Target, a plasmid stabilization protein from unclassified Elusimicrobiota (possibly a single domain of it): MRIRYLTSFTRTFEYLSQQEQTKTADTISELVNFLDKKTHPSKGLGVKKLRKNLYEVRVNIKTRILFKILPDLIAFVIIGSHDEIKRYLNNL

Starting design, a 64-residue minibinder: MRRLSRRARRELRRLLRIFARFARRAYRRYYRKHGPGGPSPSAPRYLQFLFDMFFSAIDELLEA

Predicted starting complex, target first:
Amino acid sequence: MRIRYLTSFTRTFEYLSQQEQTKTADTISELVNFLDKKTHPSKGLGVKKLRKNLYEVRVNIKTRILFKILPDLIAFVIIGSHDEIKRYLNNL
Amino acid sequence: MRRLSRRARRELRRLLRIFARFARRAYRRYYRKHGPGGPSPSAPRYLQFLFDMFFSAIDELLEA
Repeated sequence: MRIRYLTSFTRTFEYLSQQEQTKTADTISELVNFLDKKTHPSKGLGVKKLRKNLYEVRVNIKTRILFKILPDLIAFVIIGSHDEIKRYLNNL
Repeated sequence: MRRLSRRARRELRRLLRIFARFARRAYRRYYRKHGPGGPSPSAPRYLQFLFDMFFSAIDELLEA
């Protein structure tokens, strides 16, 4: 399975605090391990399906990662609040 | 070199500056803080994540 980080993700990642950047990296690592099914199911890994092929995962109480699951590919799209993700999806 | 537009060269320089800032912060957080005892076990993973994210963004920029 390939992993891709879109430029839009990198731009939104830039504006996170250092603590949020660290937790984002940990969240992505945990998500990838879950999808590989090599670890125990994540306790409270908050993955939510938004649309076909489109998901979000919770980083903390207010910050989430928008990502796509496609055949043989996971693409990370943006990181932000609920409203920021909603706004991004409405402008597609 | 005519392989990259002026806009793409500006964005590449911007990404390089951002990565350098993130790498310095990661070094201070995970390597220097732990001193002679070495970095935390998570430091290589976080640095690898930064590299993967950065090169993925470069690949997208070069394909545009």

The site on the target ran from strand residues R4 and Y5, through L6, to a helical stretch bearing T7, F9, T10, F13 and E14. Beyond loop residues L16 and S17, it continued along Q18, Q21, T22, A25, D26 and I28, also helical. The binder had two helices joined by a loop, and at the start the model could not place it with confidence.

Structures and outcomes alike were computed rather than measured, with each effect judged by comparing predicted interfaces. Each candidate was made from the incumbent, the best design up to that point, and compared with it. All replacements were in the binder.

## Candidate 1: R14K

R14K, in the first helix, ranked better and became the incumbent. The design now had a confident pose, although K14 made no steady contact with the target. Lysine keeps arginine's positive charge on a smaller end group, but with no reliable earlier pose for comparison, the contacts did not explain the gain.

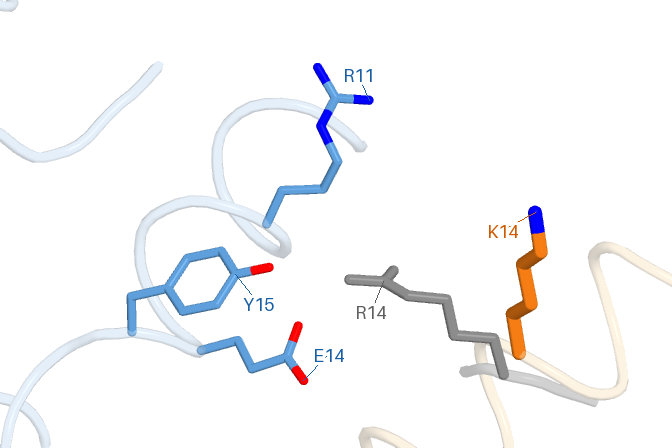
R14K near target R11, E14 and Y15, with the old side chain gray, the new one orange and the target's residues blue. Dashes in these pictures mark polar contacts in a single prediction; the text follows the consensus of the predictions, so the two can differ.

## Candidate 2: S56A

With S56A, in the second helix, the modelled interaction became far weaker. S56 had rested against target Y5 and formed a hydrogen bond to its backbone, whereas the alanine variant had no confident pose. Alanine is serine without the hydroxyl, so this bond to the target's strand probably helped fix the binder in place. Serine stayed.

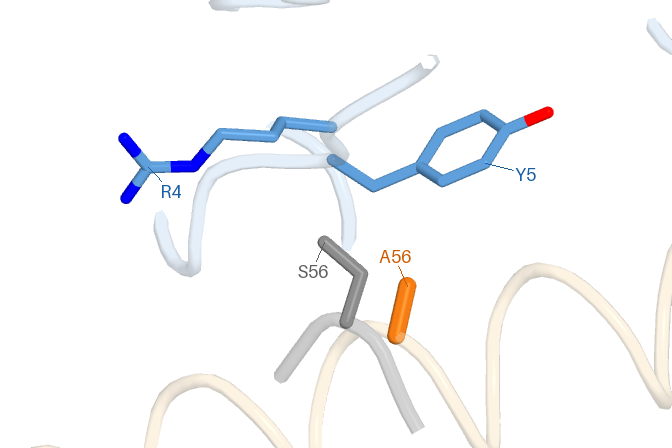
S56A beside target R4 and Y5.

## Candidate 3: F22M+R29T

The calculation favored F22M+R29T, both in the first helix, and the pair was carried forward. F22 had packed against target F13 and E14, while the flexible methionine kept only F13. R29 had lain against target Q18 and T22, with a hydrogen bond to T22; the shorter threonine instead touched and hydrogen-bonded to Q18. Binder R25 lost a backbone hydrogen bond to that glutamine.

A small polar residue may have suited the surface around target Q18 better than a long charged one. Neither replacement was tried alone, however, so neither could take the credit.

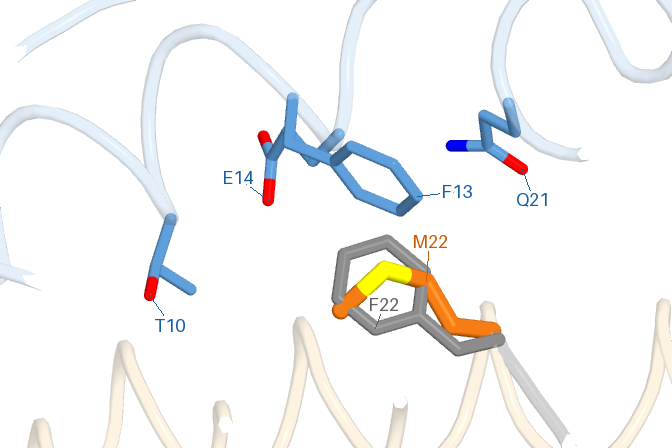
F22M with target T10, F13, E14 and Q21.

## Candidate 4: R2K

R2K left the ranking about where it was and was not kept. The position lay in the loop at the binder's N-terminus, where neither residue held a steady contact with the target. Exchanging one positive side chain for another there apparently mattered little.

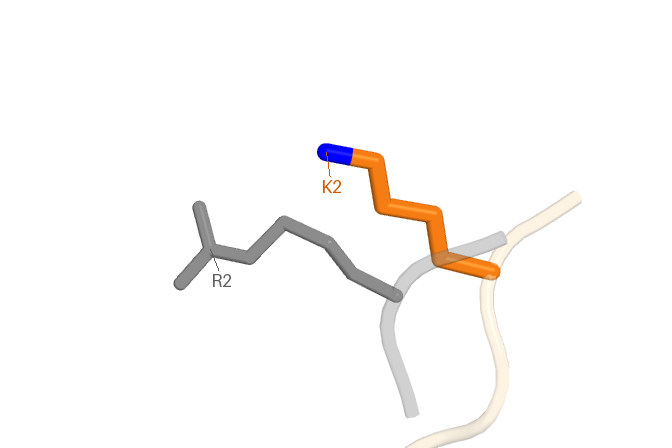
R2K, with no target residue near enough to draw.

## Candidate 5: S56A

S56A, now tried on the incumbent carrying M22 and T29, was strongly disfavored by the calculation. Serine had again touched target Y5 and bonded to its backbone, and alanine again left no confident pose. The changes in the first helix had evidently not relieved the dependence on this hydroxyl, and S56 was retained.

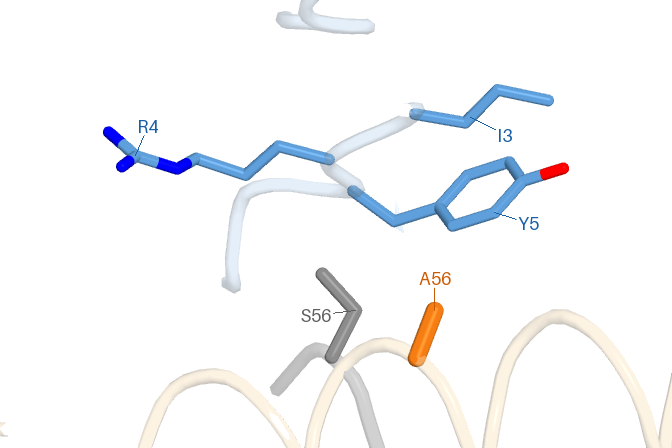
S56A next to target I3, R4 and Y5.

## Candidate 6: R45K

The model rated R45K, in the second helix, about as likely to bind as the incumbent. Arginine and lysine both only grazed target S29, so a swap that preserved the charge had little to disturb. Binder Y30 lost its hydrogen bond to target T22 without evident cost. The replacement was dropped.

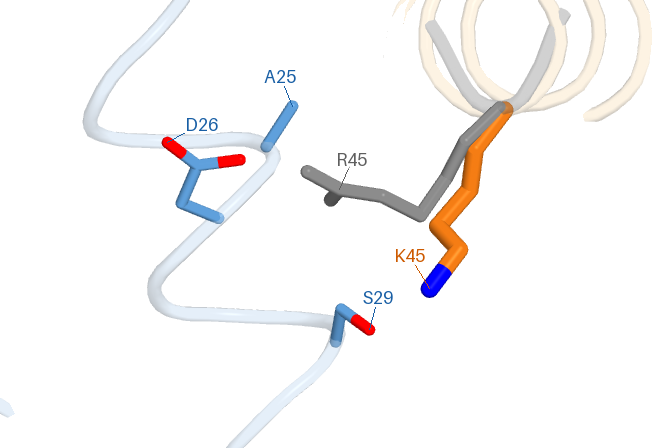
R45K near target A25, D26 and S29.

## Candidate 7: A57N

A57N strengthened the modelled interaction and joined the incumbent. Alanine, in the second helix, had merely brushed target Y5, T7 and T10. Asparagine reached further and formed hydrogen bonds to the backbone of Y5 and to T10. Its amide can both donate and accept such bonds, which plausibly suited a spot where exposed backbone lay near a threonine hydroxyl.

Other contacts appeared as well: binder M22 packed against target E14, and binder Y46 both touched and hydrogen-bonded to target Q21. Some of the gain may therefore have come from a better fit along the whole interface.

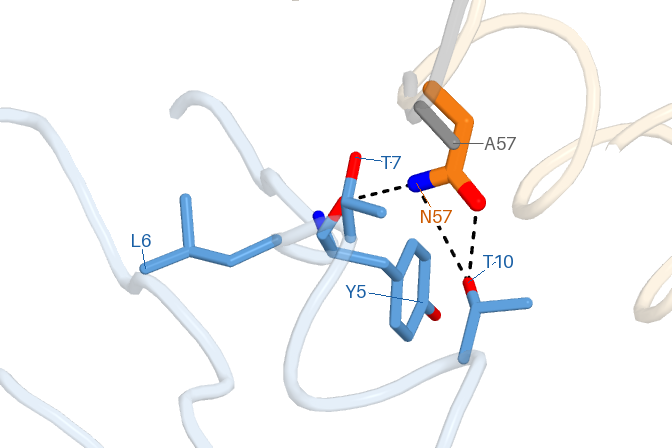
A57N among target Y5, L6, T7 and T10.

## Candidate 8: Y46I

Y46I made no appreciable difference to the ranking. The tyrosine, early in the second helix, had covered target F13, Q21, T22 and A25 and hydrogen-bonded to Q21. Isoleucine, shorter and without a hydroxyl, touched only Q21. Binder L50 meanwhile came into contact with target F13, which may have offset the loss in this design. The incumbent kept Y46.

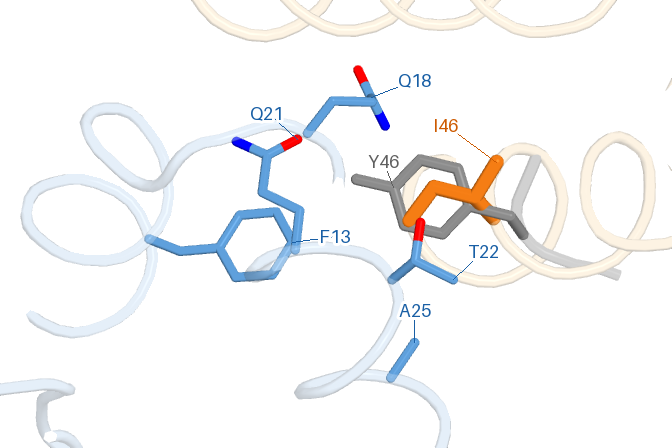
Y46I facing target F13, Q18, Q21, T22 and A25.

## Candidate 9: A43L

A43L ranked far better and was adopted. Neither alanine nor leucine, near the start of the second helix, made steady contact with the target, and the differences lay elsewhere. In the binder's connecting loop, S40 gained a hydrogen bond to target D26, and P41 settled against target T22 and D26. Binder K14 was no longer close to the like charge of target R11. On the other hand, binder T29 stopped packing against target Q18, and binder Y30 lost a hydrogen bond to target T22.

Leucine may have acted indirectly, its larger hydrophobic side chain settling the end of the helix so that the neighboring loop could lie on the target.

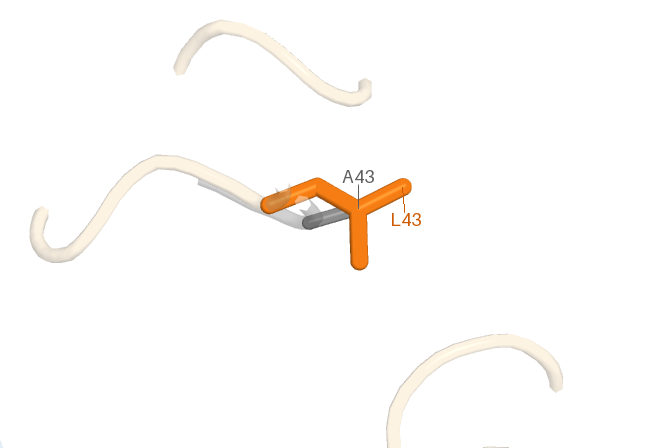
A43L, with no target residue within drawing range.

## Candidate 10: E63R

E63R, near the binder's C-terminus, was neither favored nor disfavored by the calculation. The glutamate had formed a salt bridge with target R4, and arginine instead put a positive charge near target R2 and R4. That a full charge reversal cost so little suggested a weak contribution from this pairing, perhaps because water screens charges at the rim of an interface. E63 remained.

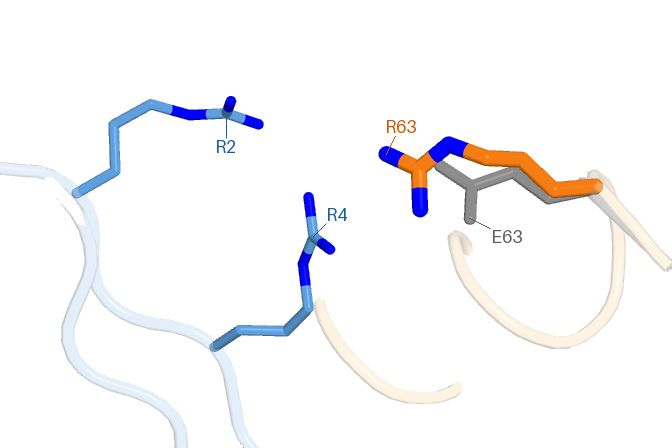
E63R beside target R2 and R4.

## Candidate 11: I18T

The modelled interaction held roughly steady with I18T, which was not carried forward. Both isoleucine and threonine, in the first helix, packed against target E14. Each branches at the beta carbon, and the smaller, more polar threonine seemed sufficient to maintain contact with a charged neighbor.

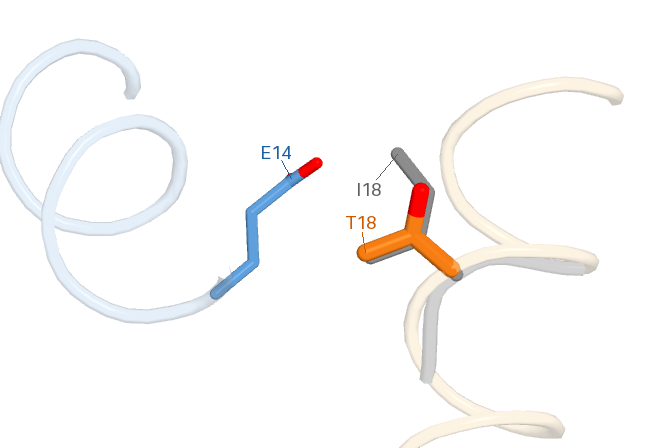
I18T against target E14.

## Candidate 12: F49L

F49L was less likely to bind, by the model, and was set aside. Phenylalanine, in the second helix, had sat against a largely hydrophobic patch formed by target Y5, F13, A25 and I28. Leucine touched the same residues, but probably filled the space less well and offered no ring to the target's aromatics.

In the binder's first helix, R25 lost its hydrogen bond to the backbone of target L16, A26 its backbone bond to target Q18, and Y30 its packing on target T22. A hydrogen bond from binder Y46 to target Q21 and contact between binder D52 and target Y5 did not make up the difference.

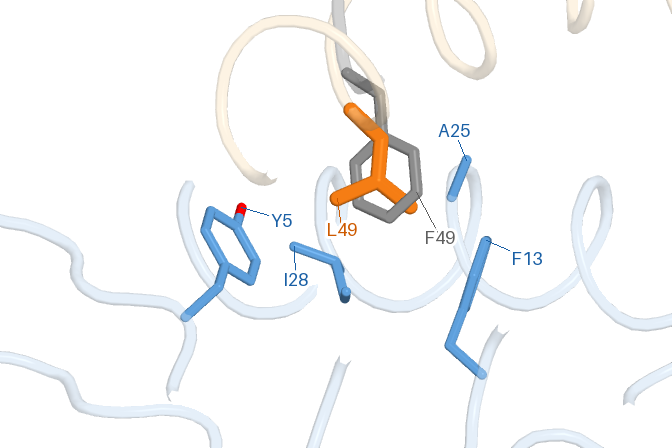
F49L amid target Y5, F13, A25 and I28.

## Candidate 13: Y31R

Y31R ranked level with the incumbent, so tyrosine stayed. Late in the first helix, Y31 had leaned on target T22, while arginine found no steady partner. Binder T29 regained its packing against target Q18, and binder Y46 hydrogen-bonded to target Q21. The tyrosine's contact was presumably either minor or balanced by these adjustments.

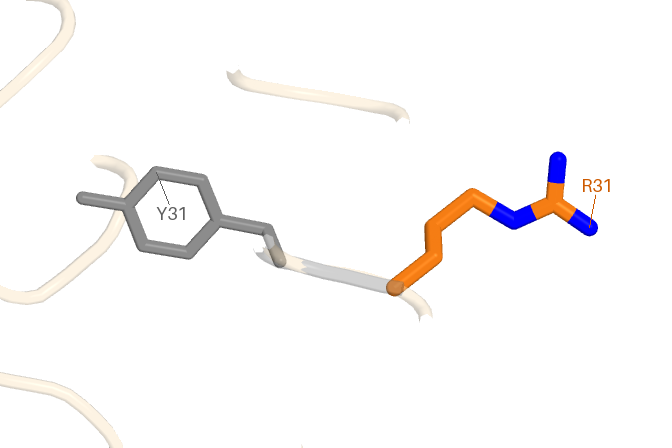
Y31R, with the old binder laid onto the new pose and no target residue close enough to draw.

## Candidate 14: Y46I+S56A

Y46I+S56A sharply weakened the modelled interaction and was discarded. Position 46 went from covering target Q21, T22 and A25 to touching Q21 alone, and A56 still met target Y5 but lacked the hydrogen bond to its backbone. Binder S40 and P41 also lost their hold on target D26 and T22. Contacts gained by binder T29, Y30 and E60, with target Q18, T22 and R4 respectively, did not compensate.

The drop was consistent with the earlier S56A results, but neither replacement had been tried alone on this incumbent, so their shares were unknown.

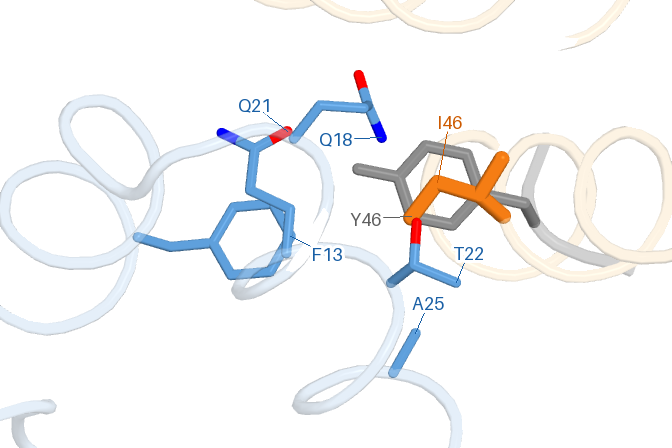
Y46I from the Y46I+S56A pair, with target F13, Q18, Q21, T22 and A25.

## Candidate 15: I58V

With I58V, the predicted likelihood of binding was essentially unchanged. Neither residue at this position in the second helix had a steady contact with the target, and removing one methylene group appeared to be tolerated. The incumbent stood.

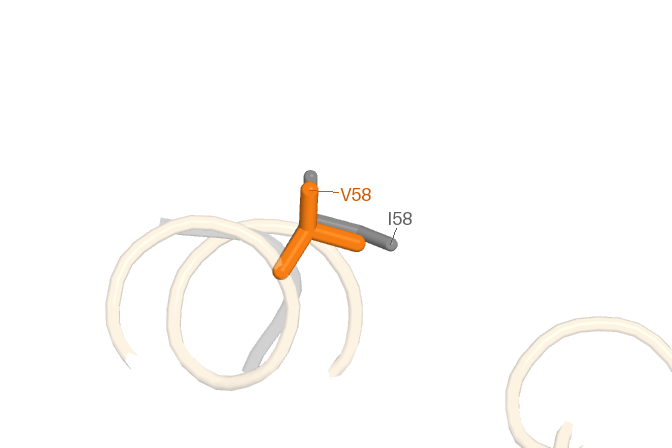
I58V, with no target residue nearby to draw.

## Candidate 16: F19L

F19L ranked far worse, and phenylalanine was retained. From the first helix, F19 had packed against target T10, a contact that the shorter leucine did not sustain. The ring's reach and broad face probably mattered, although the penalty was large for such a modest contact. F19 may also have supported the packing between the binder's own helices, which the target contacts could not reveal.

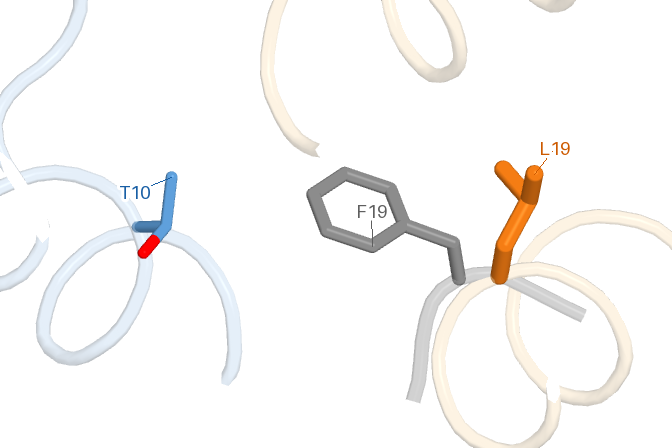
F19L next to target T10.

## Candidate 17: I18T+Y46I

The calculation heavily disfavored I18T+Y46I, and the pair was not kept. T18 preserved the contact with target E14, but I46 gave up target T22 and A25 and held only Q21. Binder S40 and P41 both came away from target D26, while binder T29 gained packing on target Q18.

Each replacement had been neutral alone, but only I18T had been tested on this incumbent; Y46I was tested before A43L. Tyrosine may have become more important once the loop lay against the target, or the two replacements may have been harmful only together.

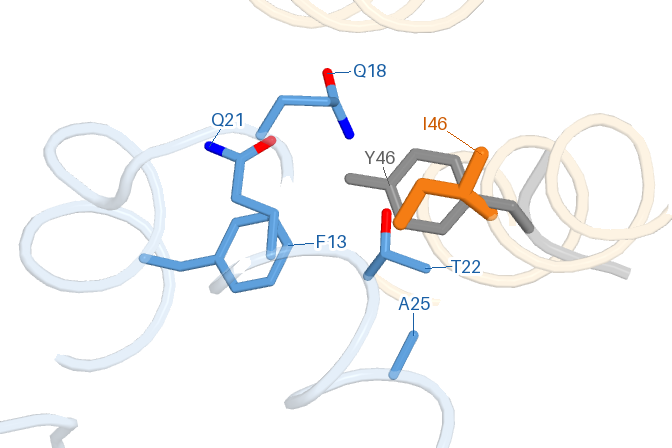
Y46I from the I18T+Y46I pair, beside target F13, Q18, Q21, T22 and A25.

## Candidate 18: L16R+Y46I

By the model, L16R+Y46I was much less likely to bind, and the incumbent was unchanged. Binder L16, in the first helix, had made no steady target contact, while Y46 had covered target Q21, T22 and A25. The variant had no confident pose, so no new contacts could be read. A charge replacing leucine might have disturbed the binder's own packing, and losing the tyrosine might have loosened the interface, but the two could not be separated.

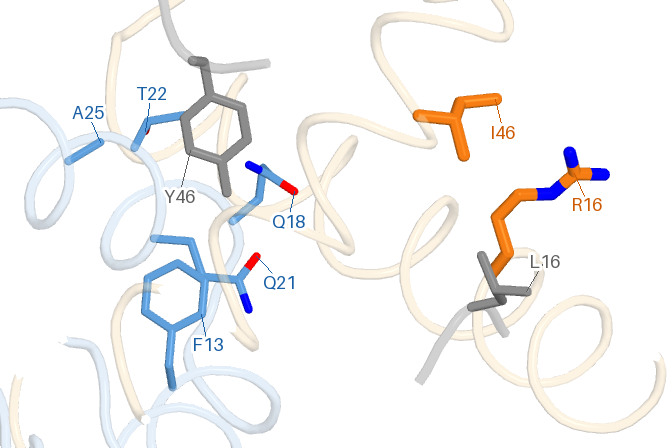
L16R+Y46I laid onto the earlier design's pose, with target F13, Q18, Q21, T22 and A25.

## Candidate 19: F49W

The modelled interaction grew weaker with F49W, which was not adopted. Tryptophan kept phenylalanine's contacts with target Y5, F13 and A25 and added a hydrogen bond to Y5, but no longer touched I28. Binder M53 lost contact with target T10, binder S40 lost its bond to target D26, and binder K14 came close to the like charge of target R11. Binder T29 and E60 gained packing on target Q18 and L6, respectively.

The larger ring may have shifted the binder on the site. Since leucine had also ranked worse, the patch seemed to prefer phenylalanine's particular size and shape.

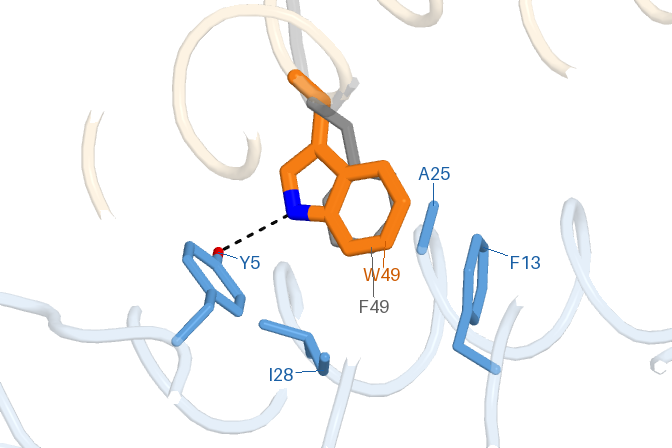
F49W among target Y5, F13, A25 and I28.

## The final design and what the target wants

The best design overall was candidate 9, which carried R14K+F22M+R29T+A43L+A57N. It ranked far better than the start and had a confident predicted interface.

Final sequence: MRRLSRRARRELRKLLRIFARMARRAYRTYYRKHGPGGPSPSLPRYLQFLFDMFFSNIDELLEA

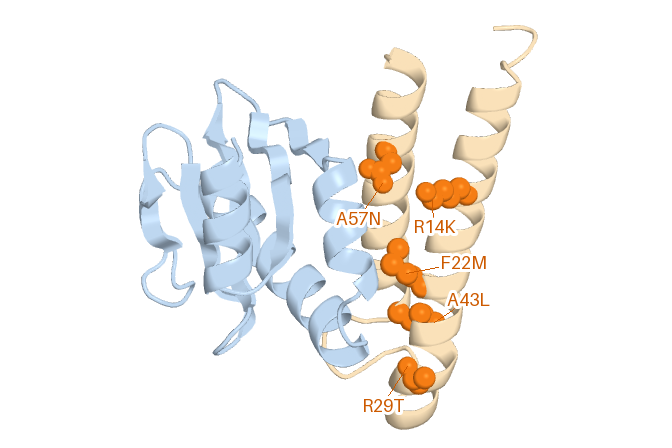
The whole final complex, with the target pale blue, the binder pale orange and the side chains that differ from the start as orange spheres.

The predictions favored a hydrophobic center with polar contacts on either side. Binder F49 and M53 together covered target Y5, F9, T10, F13, A25 and I28, while binder M22 met target F13 and E14, and binder F19 met target T10. Phenylalanine was preferred to leucine at both 19 and 49, and to tryptophan at 49.

Toward the target's strand, the model favored short hydrogen-bonding side chains. Binder S56 bonded to the backbone of target Y5, and binder N57 to target T10, the bond it retained in the final structure. Binder E60 bonded to target T7, though it was never varied.

On the other side, binder R25, also untested, bonded to target Q18, Q21 and the backbone of L16. Binder Y46 covered target Q21, T22 and A25, and binder S40 and P41 met target D26. The large gain that accompanied those loop contacts came from leucine at 43, which itself made no steady contact with the target.

Binder positions 2, 18, 31, 45, 58 and 63 each tolerated the single replacement tried, even when it broke a salt bridge. The predictions argued against removing the hydroxyl at 56, shrinking the ring at 19 or resizing the one at 49. They also favored keeping Y46: isoleucine was neutral there in an earlier design, but every later pair containing it ranked far worse.